# Redesigning a minibinder for a Gallibacterium single-stranded DNA-binding protein

The surface this binder covers is a set of strands, with an adjoining loop, on a single-stranded DNA-binding protein from Gallibacterium. Aromatic and aliphatic side chains mingle there with charged ones, and the helical, 78-residue minibinder meets them mostly through its first helix. All structures and binding outcomes here are computed, and none has been measured.

Target sequence: MAGINKVIIVGNIGNIDVKIFQNGSIANLSVATSENWVDKETQQKKERTEWHRVIFYGRLAEIVQQYLQRGAKIYVEGKLRTRSYESQGVTHYITEIIGEQLQMLSSKGQTAATTDKQAATNIPTDDCPPFPV

Starting binder: DPDEERAFNTHWNILTYYDFFIEMYEENGDGEEALKLFDEAVGEAMDNFDEMSDNEEYRKELEEFYEEMRAKMKEALQ

Folding the sequences together gives this model.
């Protein structure tokens, strides 16, 4: 029975591991997303950061190698996959996002002077090519 | 624990290489080349771990995992 398996995240890259082979390429990334809220009982701002495991194959992996580095902000669309493996009699589970689309969002618009201006002034889209697929 | 995070990322890399090279074998049919490239990729991942950590317990666990995955790959490539 068909269903929907869709993940969309925007976050910052932590670790990157890219391997380029003659017949294919892979990239393993960690990507951080953050949520913020105010605790109603204490009135304190709270923050929770979640790390996601993202895999890109092929052209997308090559784009990661060519244009992205630790700290870059990216948009990812993909699907969840959970794998298991056994090691020394213990079953481990890894949940991954298989990346299907990637867009670079890193921008100079995060400078203090730019925060008073709209993002349209400082981010040249020419330096972040759109990635069809 | 930074060493725990590094070890987990290395496990993840090894598992990802396993899947990738199994798929490469299924597409290209050269199991000896797939295993060779798997060994090379894992070697680089282990070297990177060693540059960032001197934790012998995690290092031993990574080696055991690699040996397990390698055996599974050899079996699958027959």
């Amino acid at each position: 029975m068909a269903g929907i398996n869709k993940v969309i995240i925007v976050g910052n890259i932590g670790n990157i591991d890219v391997k380029i082979f003659q017949n294919g390429s892979i990239a393993n990334l960690s990507v951080a997303t953050s949520e913020n809220w105010v605790d109603k009982e204490t009135q304190q701002k709270k923050e929770r950061t979640e790390w996601h495991r993202v895999i890109f194959y092929g052209r997308l992996a090559e784009i990661v190698q060519q244009y992205l580095q630790r700290g870059a902000k990216i948009y990812v669309e993909g699907k969840l996959r959970t794998r298991s493996y056994e090691s020394q009699g213990v079953t481990h589970y890894i949940t991954e996002i298989i990346g299907e689309q990637l867009q670079m969002l890193s921008s100079k618009g995060q400078t203090a002077a730019t925060t008073d201006k709209q993002a349209a002034t400082n981010i040249p889209t020419d330096d972040c090519p759109p990635f069809p697929v | 624990d930074p060493d725990e995070e590094r070890a987990f990322n290395t496990h993840w890399n090894i598992l990802t290489y396993y899947d990738f090279f199994i798929e490469m074998y299924e597409e290209n049919g050269d199991g000896e080349e797939a295993l060779k490239l798997f060994d090379e990729a894992v070697g680089e991942a282990m070297d990177n771990f060693d540059e960032m950590s001197d934790n012998e317990e995690y290092r031993k666990e990574l080696e055991e995992f690699y040996e397990e995955m390698r055996a599974k790959m050899k079996e699958a490539l027959q």

Each mutant is made from the best design so far and compared with it. Mutations are always in the binder, and target residues are identified as such.

## Aspartate in place of Leu15, tryptophan in place of Phe65

Leu15 in helix 1 rests on target Arg83 and Tyr85, and Phe65 in helix 3 also meets that tyrosine. Is this mutant a better binder?

No, the two are predicted to be on par, so the starting design stays. Asp15 touches only the arginine, and Trp65 finds no steady partner. The original contacts with target Tyr85 seem dispensable here.

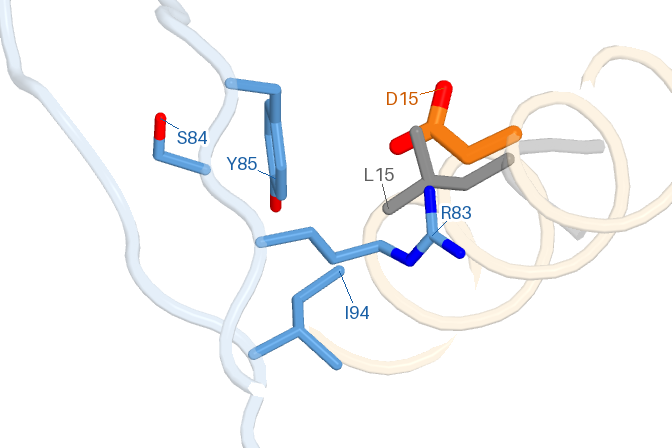
Aspartate in place of Leu15 near target Arg83 and Tyr85, with the old side chain gray, the new one orange and target residues blue. Throughout, dashed lines are the polar contacts of just the one model drawn; the discussion ignores those that don't recur across predictions.

## Phenylalanine in place of His11

His11 in helix 1 only grazes target Tyr85. Could this mutation give a tighter hold?

No, the modelled hold stays similar, and the mutation is set aside. Phenylalanine also just brushes the tyrosine, probably too lightly to matter.

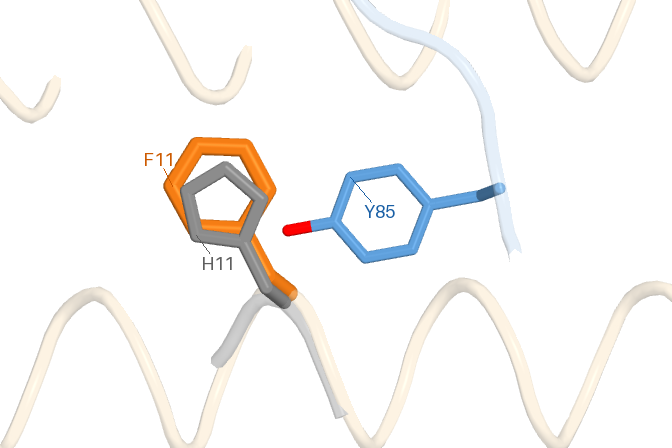
Phenylalanine in place of His11, beside target Tyr85.

## Methionine in place of Glu5, leucine in place of Phe8, alanine in place of Trp12, methionine in place of Ala41

In helix 1, Glu5 has no steady partner, Phe8 leans on target Arg53, and Trp12 covers a patch including target Ile55 and Ile94 while hydrogen-bonding to target Glu96. Ala41 in helix 2 skims target Lys19. Does the mutant attach better?

Yes, it is predicted to attach far better, and becomes the best design so far. The binder shifts: Leu8 meets target Tyr85 and Ile94, Ala12 meets target Arg53 and Ile94, and Met41 reaches target Lys19 and Phe21. Met5 stays free, while Thr16 takes over the bond to target Glu96. Smaller side chains may let helix 1 settle differently, but no single mutation can be credited.

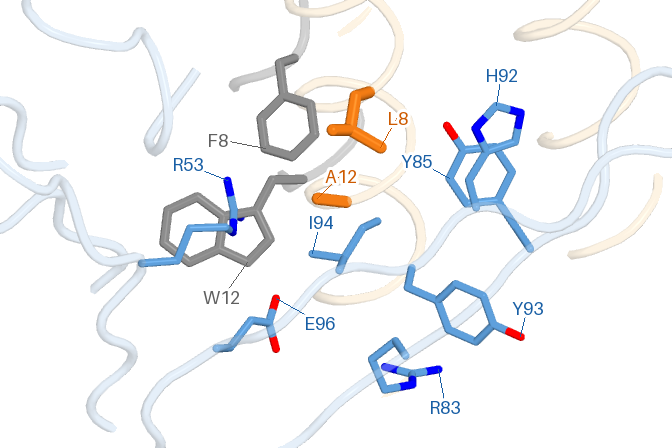
Alanine in place of Trp12 and leucine in place of Phe8, near target Arg53, Tyr85 and Ile94.

## Tryptophan in place of Asp19, leucine in place of Phe20, glutamine in place of Glu61, lysine in place of Phe65

Asp19 forms a salt bridge with target Arg83, and Phe20 nestles among target Phe21, Ile26 and Tyr57. In helix 3, Glu61 hydrogen-bonds to target Ser87 and Gln88, and Phe65 touches target Tyr85. Do these mutations improve or worsen binding?

They greatly worsen predicted binding and are dropped. No reliable placement emerges. Losing a charge pair and a well-surrounded ring together is a plausible cause.

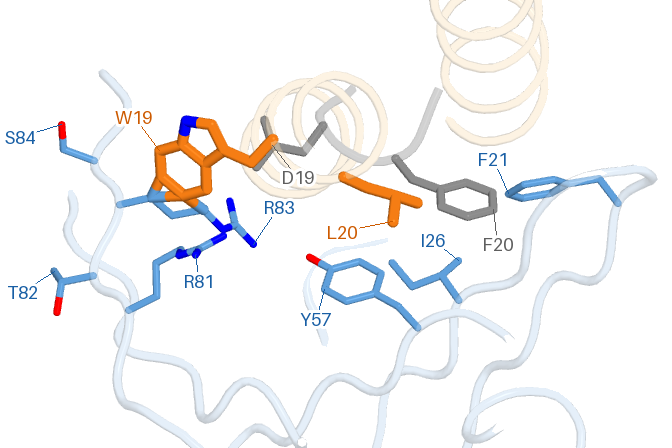
Leucine in place of Phe20 and tryptophan in place of Asp19, near target Phe21, Ile26, Tyr57 and Arg83.

## Glutamate in place of Leu8

Leu8 lies against target Tyr85 and Ile94. What is the verdict on this mutation?

Favourable: predicted binding goes up, and glutamate is carried forward. It keeps the same partners, presumably through its hydrocarbon stem, while Glu61 gains contacts with target Ser87 and the backbone of target Gln88. A negative charge may also suit this arginine-bearing surface.

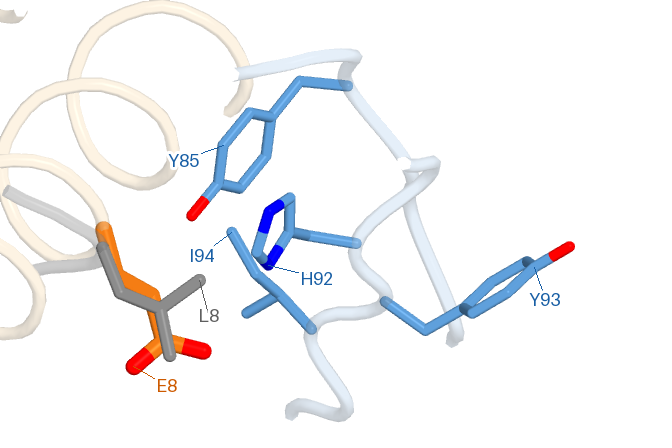
Glutamate in place of Leu8, beside target Tyr85 and Ile94.

## Aspartate in place of Glu8, leucine in place of Tyr58

Glu8 rests on target Tyr85 and Ile94, while Tyr58 in helix 3 grazes target Ser87 and Gln88. Is binding preserved, improved or reduced?

It is reduced in the prediction, so neither mutation stays. Asp8 hydrogen-bonds to the tyrosine but gives up the packing, Leu58 has no steady partner, and Glu61 loses its recent gains. Aspartate may be too short, though either mutation could be responsible.

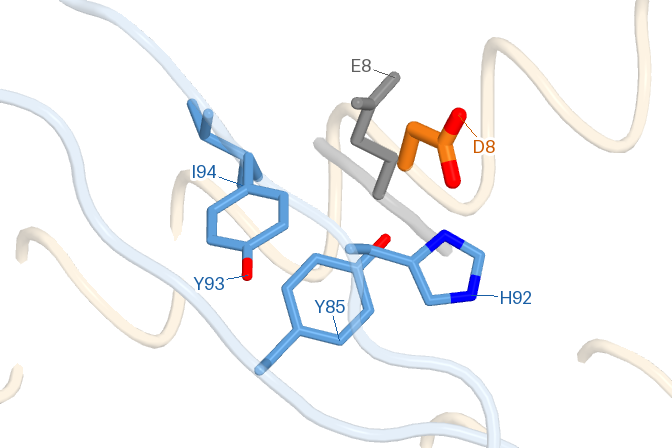
Aspartate in place of Glu8, near target Tyr85 and Ile94.

## Proline in place of Leu15

Leu15 now leans on target Arg83. Does proline make a better binder?

No, a far poorer one is predicted, and leucine stays. Proline touches target Arg83 and Tyr85, but the binder shifts and helix 3 loses hydrogen bonds to target Ser87 and Gln88. Lacking a backbone amide hydrogen, proline probably distorts helix 1.

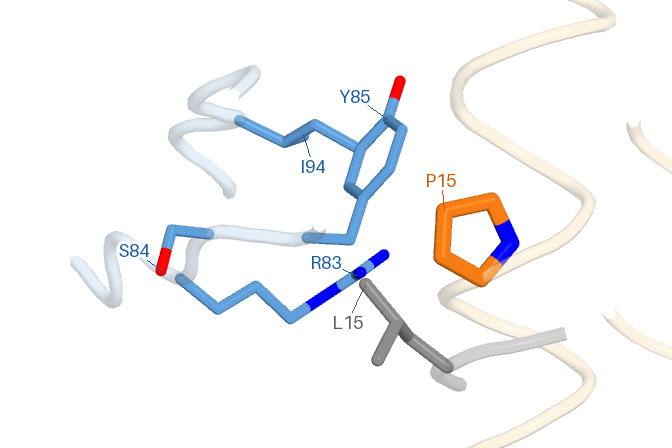
Proline in place of Leu15, near target Arg83 and Tyr85.

## Lysine in place of Phe21, aspartate in place of Glu44

The binder's Phe21 meets the target's own Phe21, and Glu44 in helix 2 forms a salt bridge with target Lys19. Could this pair tighten the hold?

No, the computed hold is far looser, with no dependable arrangement, and the pair is discarded. Lysine removes a ring contact and brings positive charge near the target's lysine, while aspartate has less reach. Either could do harm.

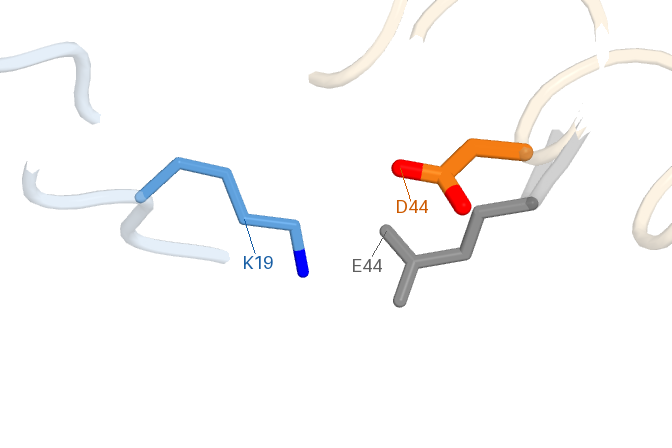
Aspartate in place of Glu44 near target Lys19, with the mutant overlaid on the earlier design's pose.

## Tyrosine in place of Phe21

The binder's Phe21 again starts against target Phe21. With tyrosine, does the binder attach better?

No, it is expected to attach far less well, so phenylalanine remains. Tyrosine scarcely reaches the target ring, and Glu61 loses contacts too. The added hydroxyl may be hard to accommodate in this nonpolar pairing.

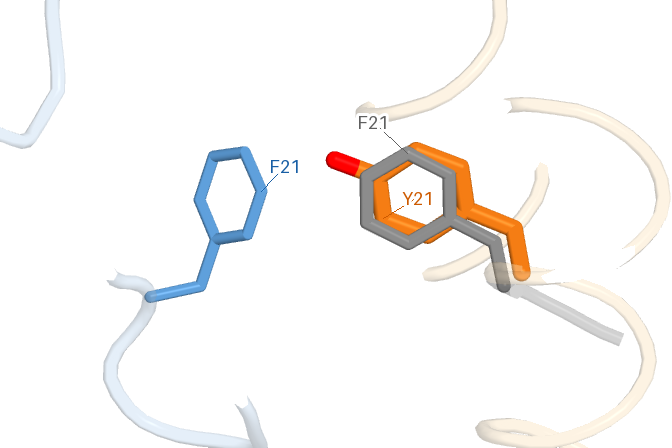
Tyrosine in place of the binder's Phe21, beside target Phe21.

## Glutamate in place of Met5, phenylalanine in place of Glu8, phenylalanine in place of His11, tryptophan in place of Ala12

Met5 is free, Glu8 and His11 touch target Tyr85, Glu8 and Ala12 touch target Ile94, and Ala12 also meets target Arg53. Does this set improve or worsen binding?

It sharply worsens predicted binding and is rejected. The model cannot place the binder with confidence. Three large rings close together may crowd this stretch of helix 1.

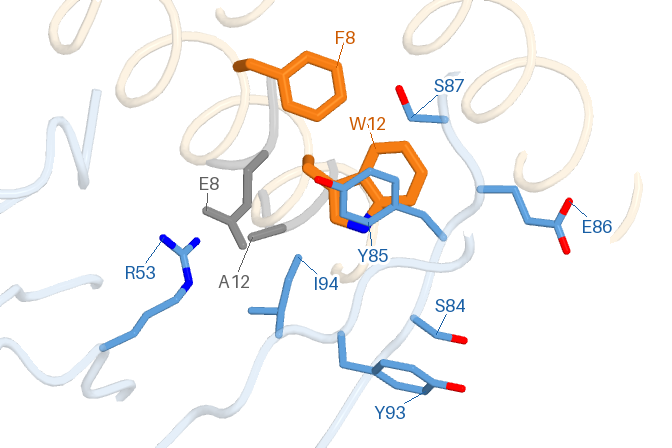
Tryptophan in place of Ala12 and phenylalanine in place of Glu8 near target Arg53, Tyr85 and Ile94, overlaid on the earlier design's pose.

## Valine in place of Asn9

Asn9 in helix 1 hydrogen-bonds to target Arg53 and touches target Pro130. How does valine fare?

Very unfavourably: predicted binding falls steeply, and asparagine stays. Valine meets target Phe131, and new hydrogen bonds to target Arg83 appear elsewhere. These apparently cannot replace asparagine's bond, which valine's side chain cannot make.

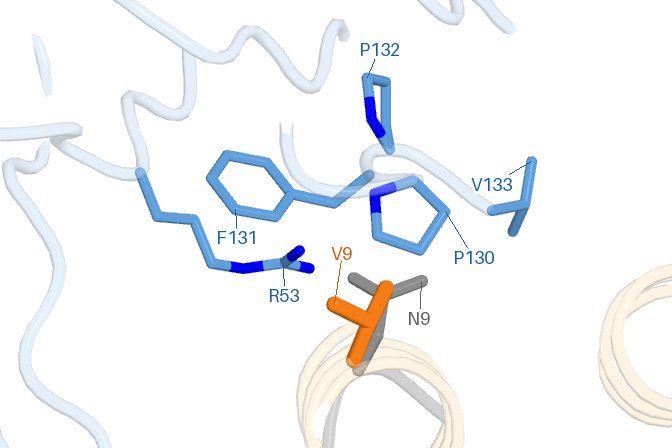
Valine in place of Asn9, near target Arg53, Pro130 and Phe131.

## Phenylalanine in place of His11, threonine in place of Glu57

His11 now rests on target Tyr85, and Glu57 in helix 3 hydrogen-bonds to target Gln88. Is binding preserved, improved or reduced?

It is improved in the model, making this the best design so far. Phe11 spans target Tyr85 and Ser87, Thr57 lies against target Gln88, and Glu8 gains a salt bridge to target Arg53. Phenylalanine alone made little difference in the starting design, so the gain may reflect threonine, the shifted binder, or both.

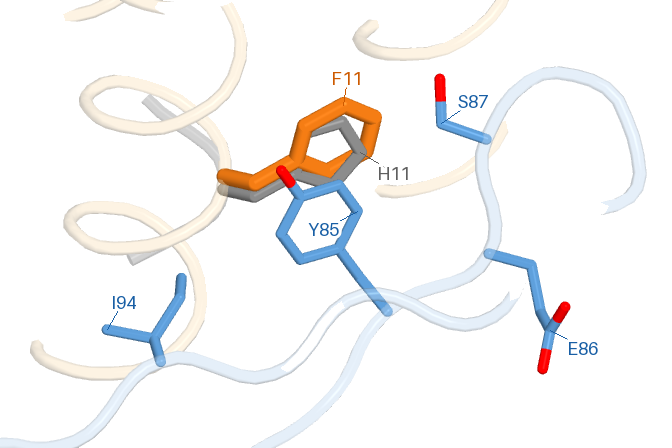
Phenylalanine in place of His11, beside target Tyr85 and Ser87.

## Aspartate in place of Glu8, glutamate in place of Tyr17, tyrosine in place of Phe20, phenylalanine in place of Met52

Glu8 pairs with target Arg53, Tyr17 hydrogen-bonds to target Asp17 and touches target Lys19, and Phe20 sits by target Phe21, Ile26 and Tyr57. Met52 in helix 2 has no steady partner. Is this mutant the better binder?

No, it is predicted to be far poorer and is not kept. It binds in a different orientation, with Glu17 at target Arg83 and Tyr20 at target Arg53, Tyr85 and Ile94. Asp8 makes only glancing contact, and Phe52 remains free. Altering several anchors at once probably undoes the earlier fit.

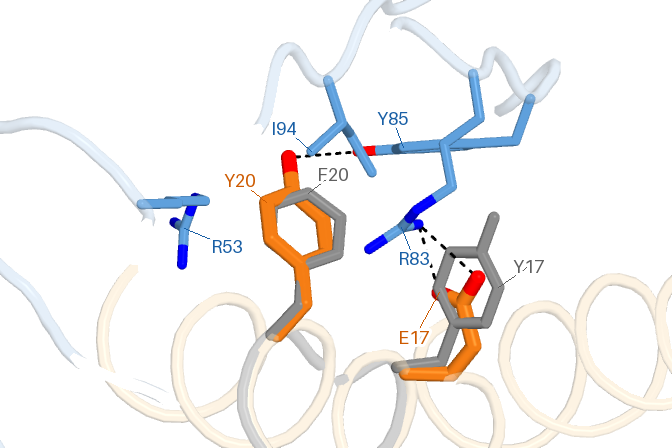
Tyrosine in place of Phe20 and glutamate in place of Tyr17 near target Arg53, Arg83 and Tyr85, with the old binder overlaid on the new pose.

## Threonine in place of Asn28

The binder's Asn28, late in helix 1, brushes target Asn23. Could threonine give a tighter hold?

No, the predicted hold stays similar, and asparagine is retained. Threonine makes fuller contact with target Asn23, but Thr16 loses its bond to target Glu96. The effects may cancel.

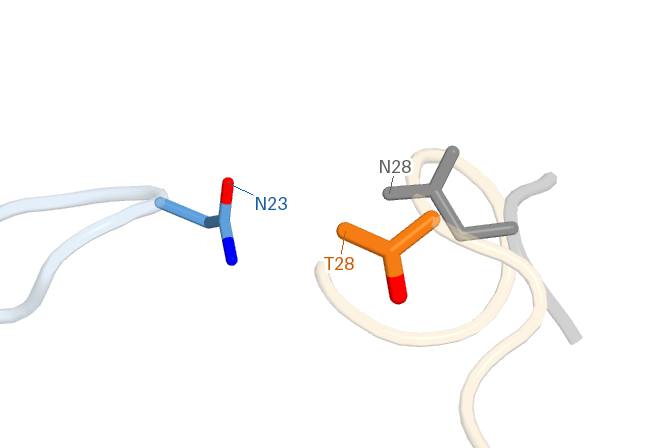
Threonine in place of the binder's Asn28, beside target Asn23.

## Arginine in place of Asn9, tryptophan in place of Ala12

Asn9 hydrogen-bonds to target Arg53 and touches target Phe131, while Ala12 meets target Ile94. Does the mutant attach better?

No, it is modelled to attach less well, and is left behind. Trp12 spreads over target Asn28, Arg53, Ile55, Ile94 and Phe131, and takes over Thr16's bond to target Glu96. Arg9 touches only target Pro132. As with valine, losing asparagine's hydrogen bond may be the cost.

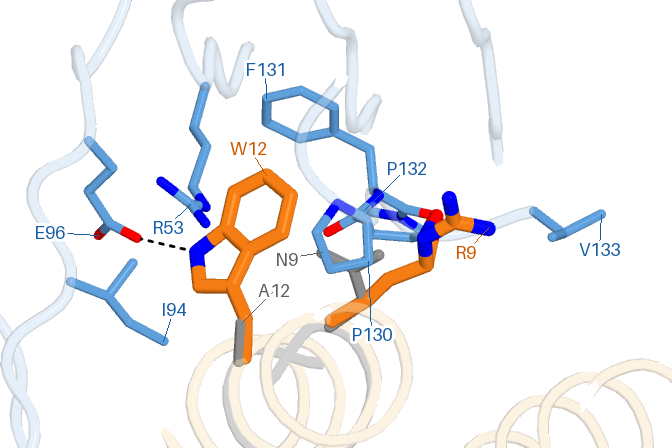
Tryptophan in place of Ala12 and arginine in place of Asn9, near target Arg53, Ile94, Glu96 and Pro132.

## Serine in place of Thr16

Thr16 in helix 1 rests on target Ile55 and hydrogen-bonds to target Glu96. Does serine improve or worsen binding?

It worsens predicted binding, so threonine stays. Serine keeps a hydroxyl yet only skims both partners. Threonine's methyl group probably supplies the packing and helps aim that hydroxyl.

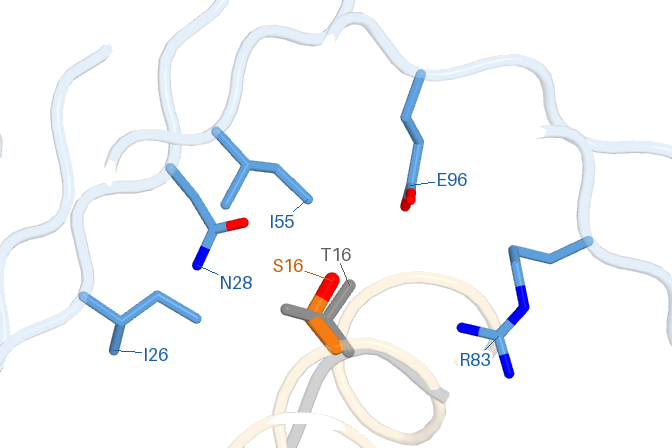
Serine in place of Thr16, near target Ile55 and Glu96.

## Tryptophan in place of Ala12, methionine in place of Leu15

Ala12 touches target Ile94, and Leu15 touches target Arg83. What is the verdict on this pair?

Neutral: predicted binding is flat, and the pair is not adopted. Trp12 again covers a broad patch and bonds to target Glu96 at Thr16's expense. Met15 keeps the arginine contact and adds a backbone hydrogen bond to it, while Phe65 leaves target Tyr85. Tryptophan can evidently fit, but gains and losses seem to balance.

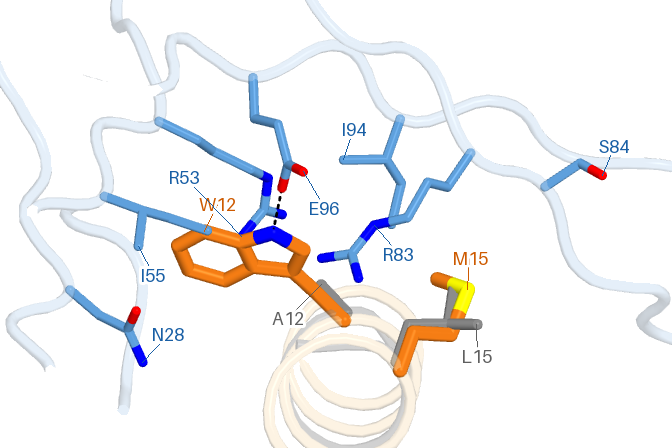
Tryptophan in place of Ala12 and methionine in place of Leu15, near target Arg53, Arg83, Ile94 and Glu96.

## Leucine in place of Glu4, tryptophan in place of Phe11

Glu4, early in helix 1, grazes target His92, and Phe11 lies on target Tyr85 and Ser87. Is binding preserved, improved or reduced?

The model has it reduced, and both mutations are dropped. Leu4 has no steady partner. Trp11 keeps phenylalanine's contacts, but Glu8 loses target Arg53 and Ile94. The larger ring may displace its neighbour, though leucine could contribute.

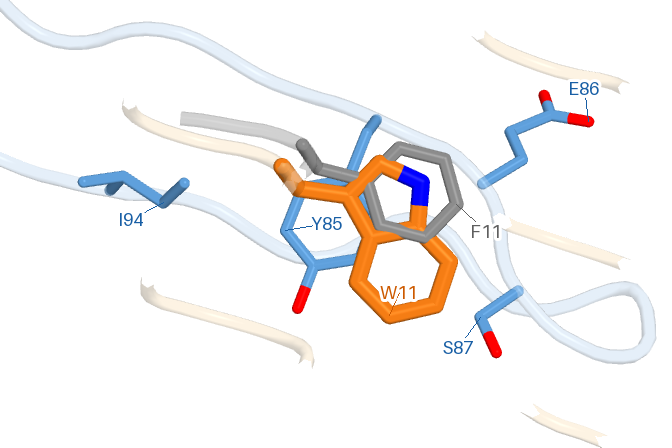
Tryptophan in place of Phe11, beside target Tyr85 and Ser87.

## Lysine in place of Glu4, leucine in place of Asn13, glutamate in place of Tyr17, phenylalanine in place of Met52

Glu4 and Asn13 lightly touch target His92 and Asn28, respectively. Tyr17 engages target Asp17 and Lys19, and Met52 is free. Is this mutant a better binder?

No, it is predicted to be far poorer, lacks a trustworthy placement and is discarded. Glu17 may be repelled by target Asp17, but its effect cannot be separated from the others.

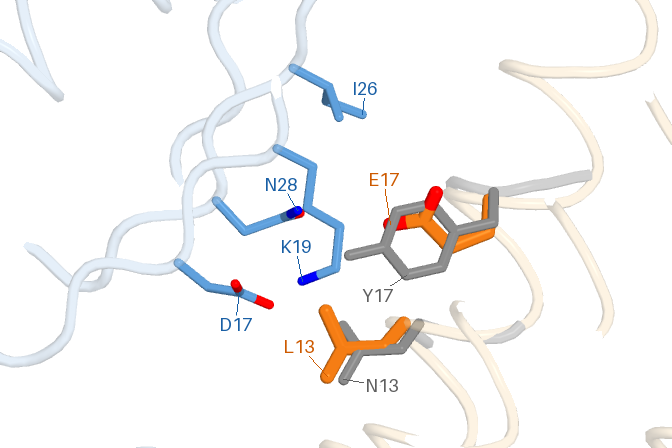
Glutamate in place of Tyr17 and leucine in place of Asn13, near target Asp17, Lys19 and Asn28.

## The best design and what the target wants

The best design overall carries Met5, Glu8, Phe11, Ala12, Met41 and Thr57. It is predicted to bind far better than the starting design, with a confidently modelled interface.

Final binder: DPDEMRAENTFANILTYYDFFIEMYEENGDGEEALKLFDEMVGEAMDNFDEMSDNETYRKELEEFYEEMRAKMKEALQ

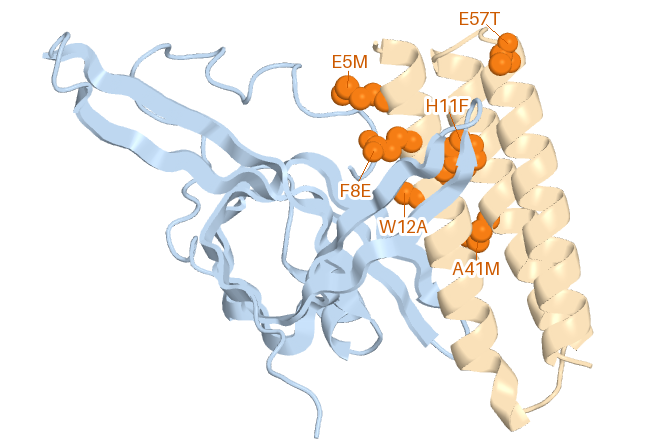
The final complex, with the target pale blue, the binder pale orange and side chains that differ from the start as orange spheres.

The predictions favor an interface carried by helix 1. The clearest cases, each changed alone, are glutamate at 8 against target Tyr85 and Ile94, asparagine at 9 for target Arg53, threonine at 16 for target Ile55 and Glu96, and phenylalanine at 21 against target Phe21.

Evidence from combined mutations suggests keeping aromatic rings at 11, 17 and 20, and acids at 19 and 44 for target Arg81, Arg83 and Lys19. Alanine suffices at 12. Met41 adds nonpolar contact from helix 2, while Thr57, Tyr58 and Glu61 in helix 3 meet target Ser87 or Gln88.

The predictions argue against proline at 15, valine at 9, serine at 16 and tyrosine at 21, and more tentatively against aspartate at 8 or several bulky rings across 8, 11 and 12. They favor preserving these well-matched partners over simply adding contact.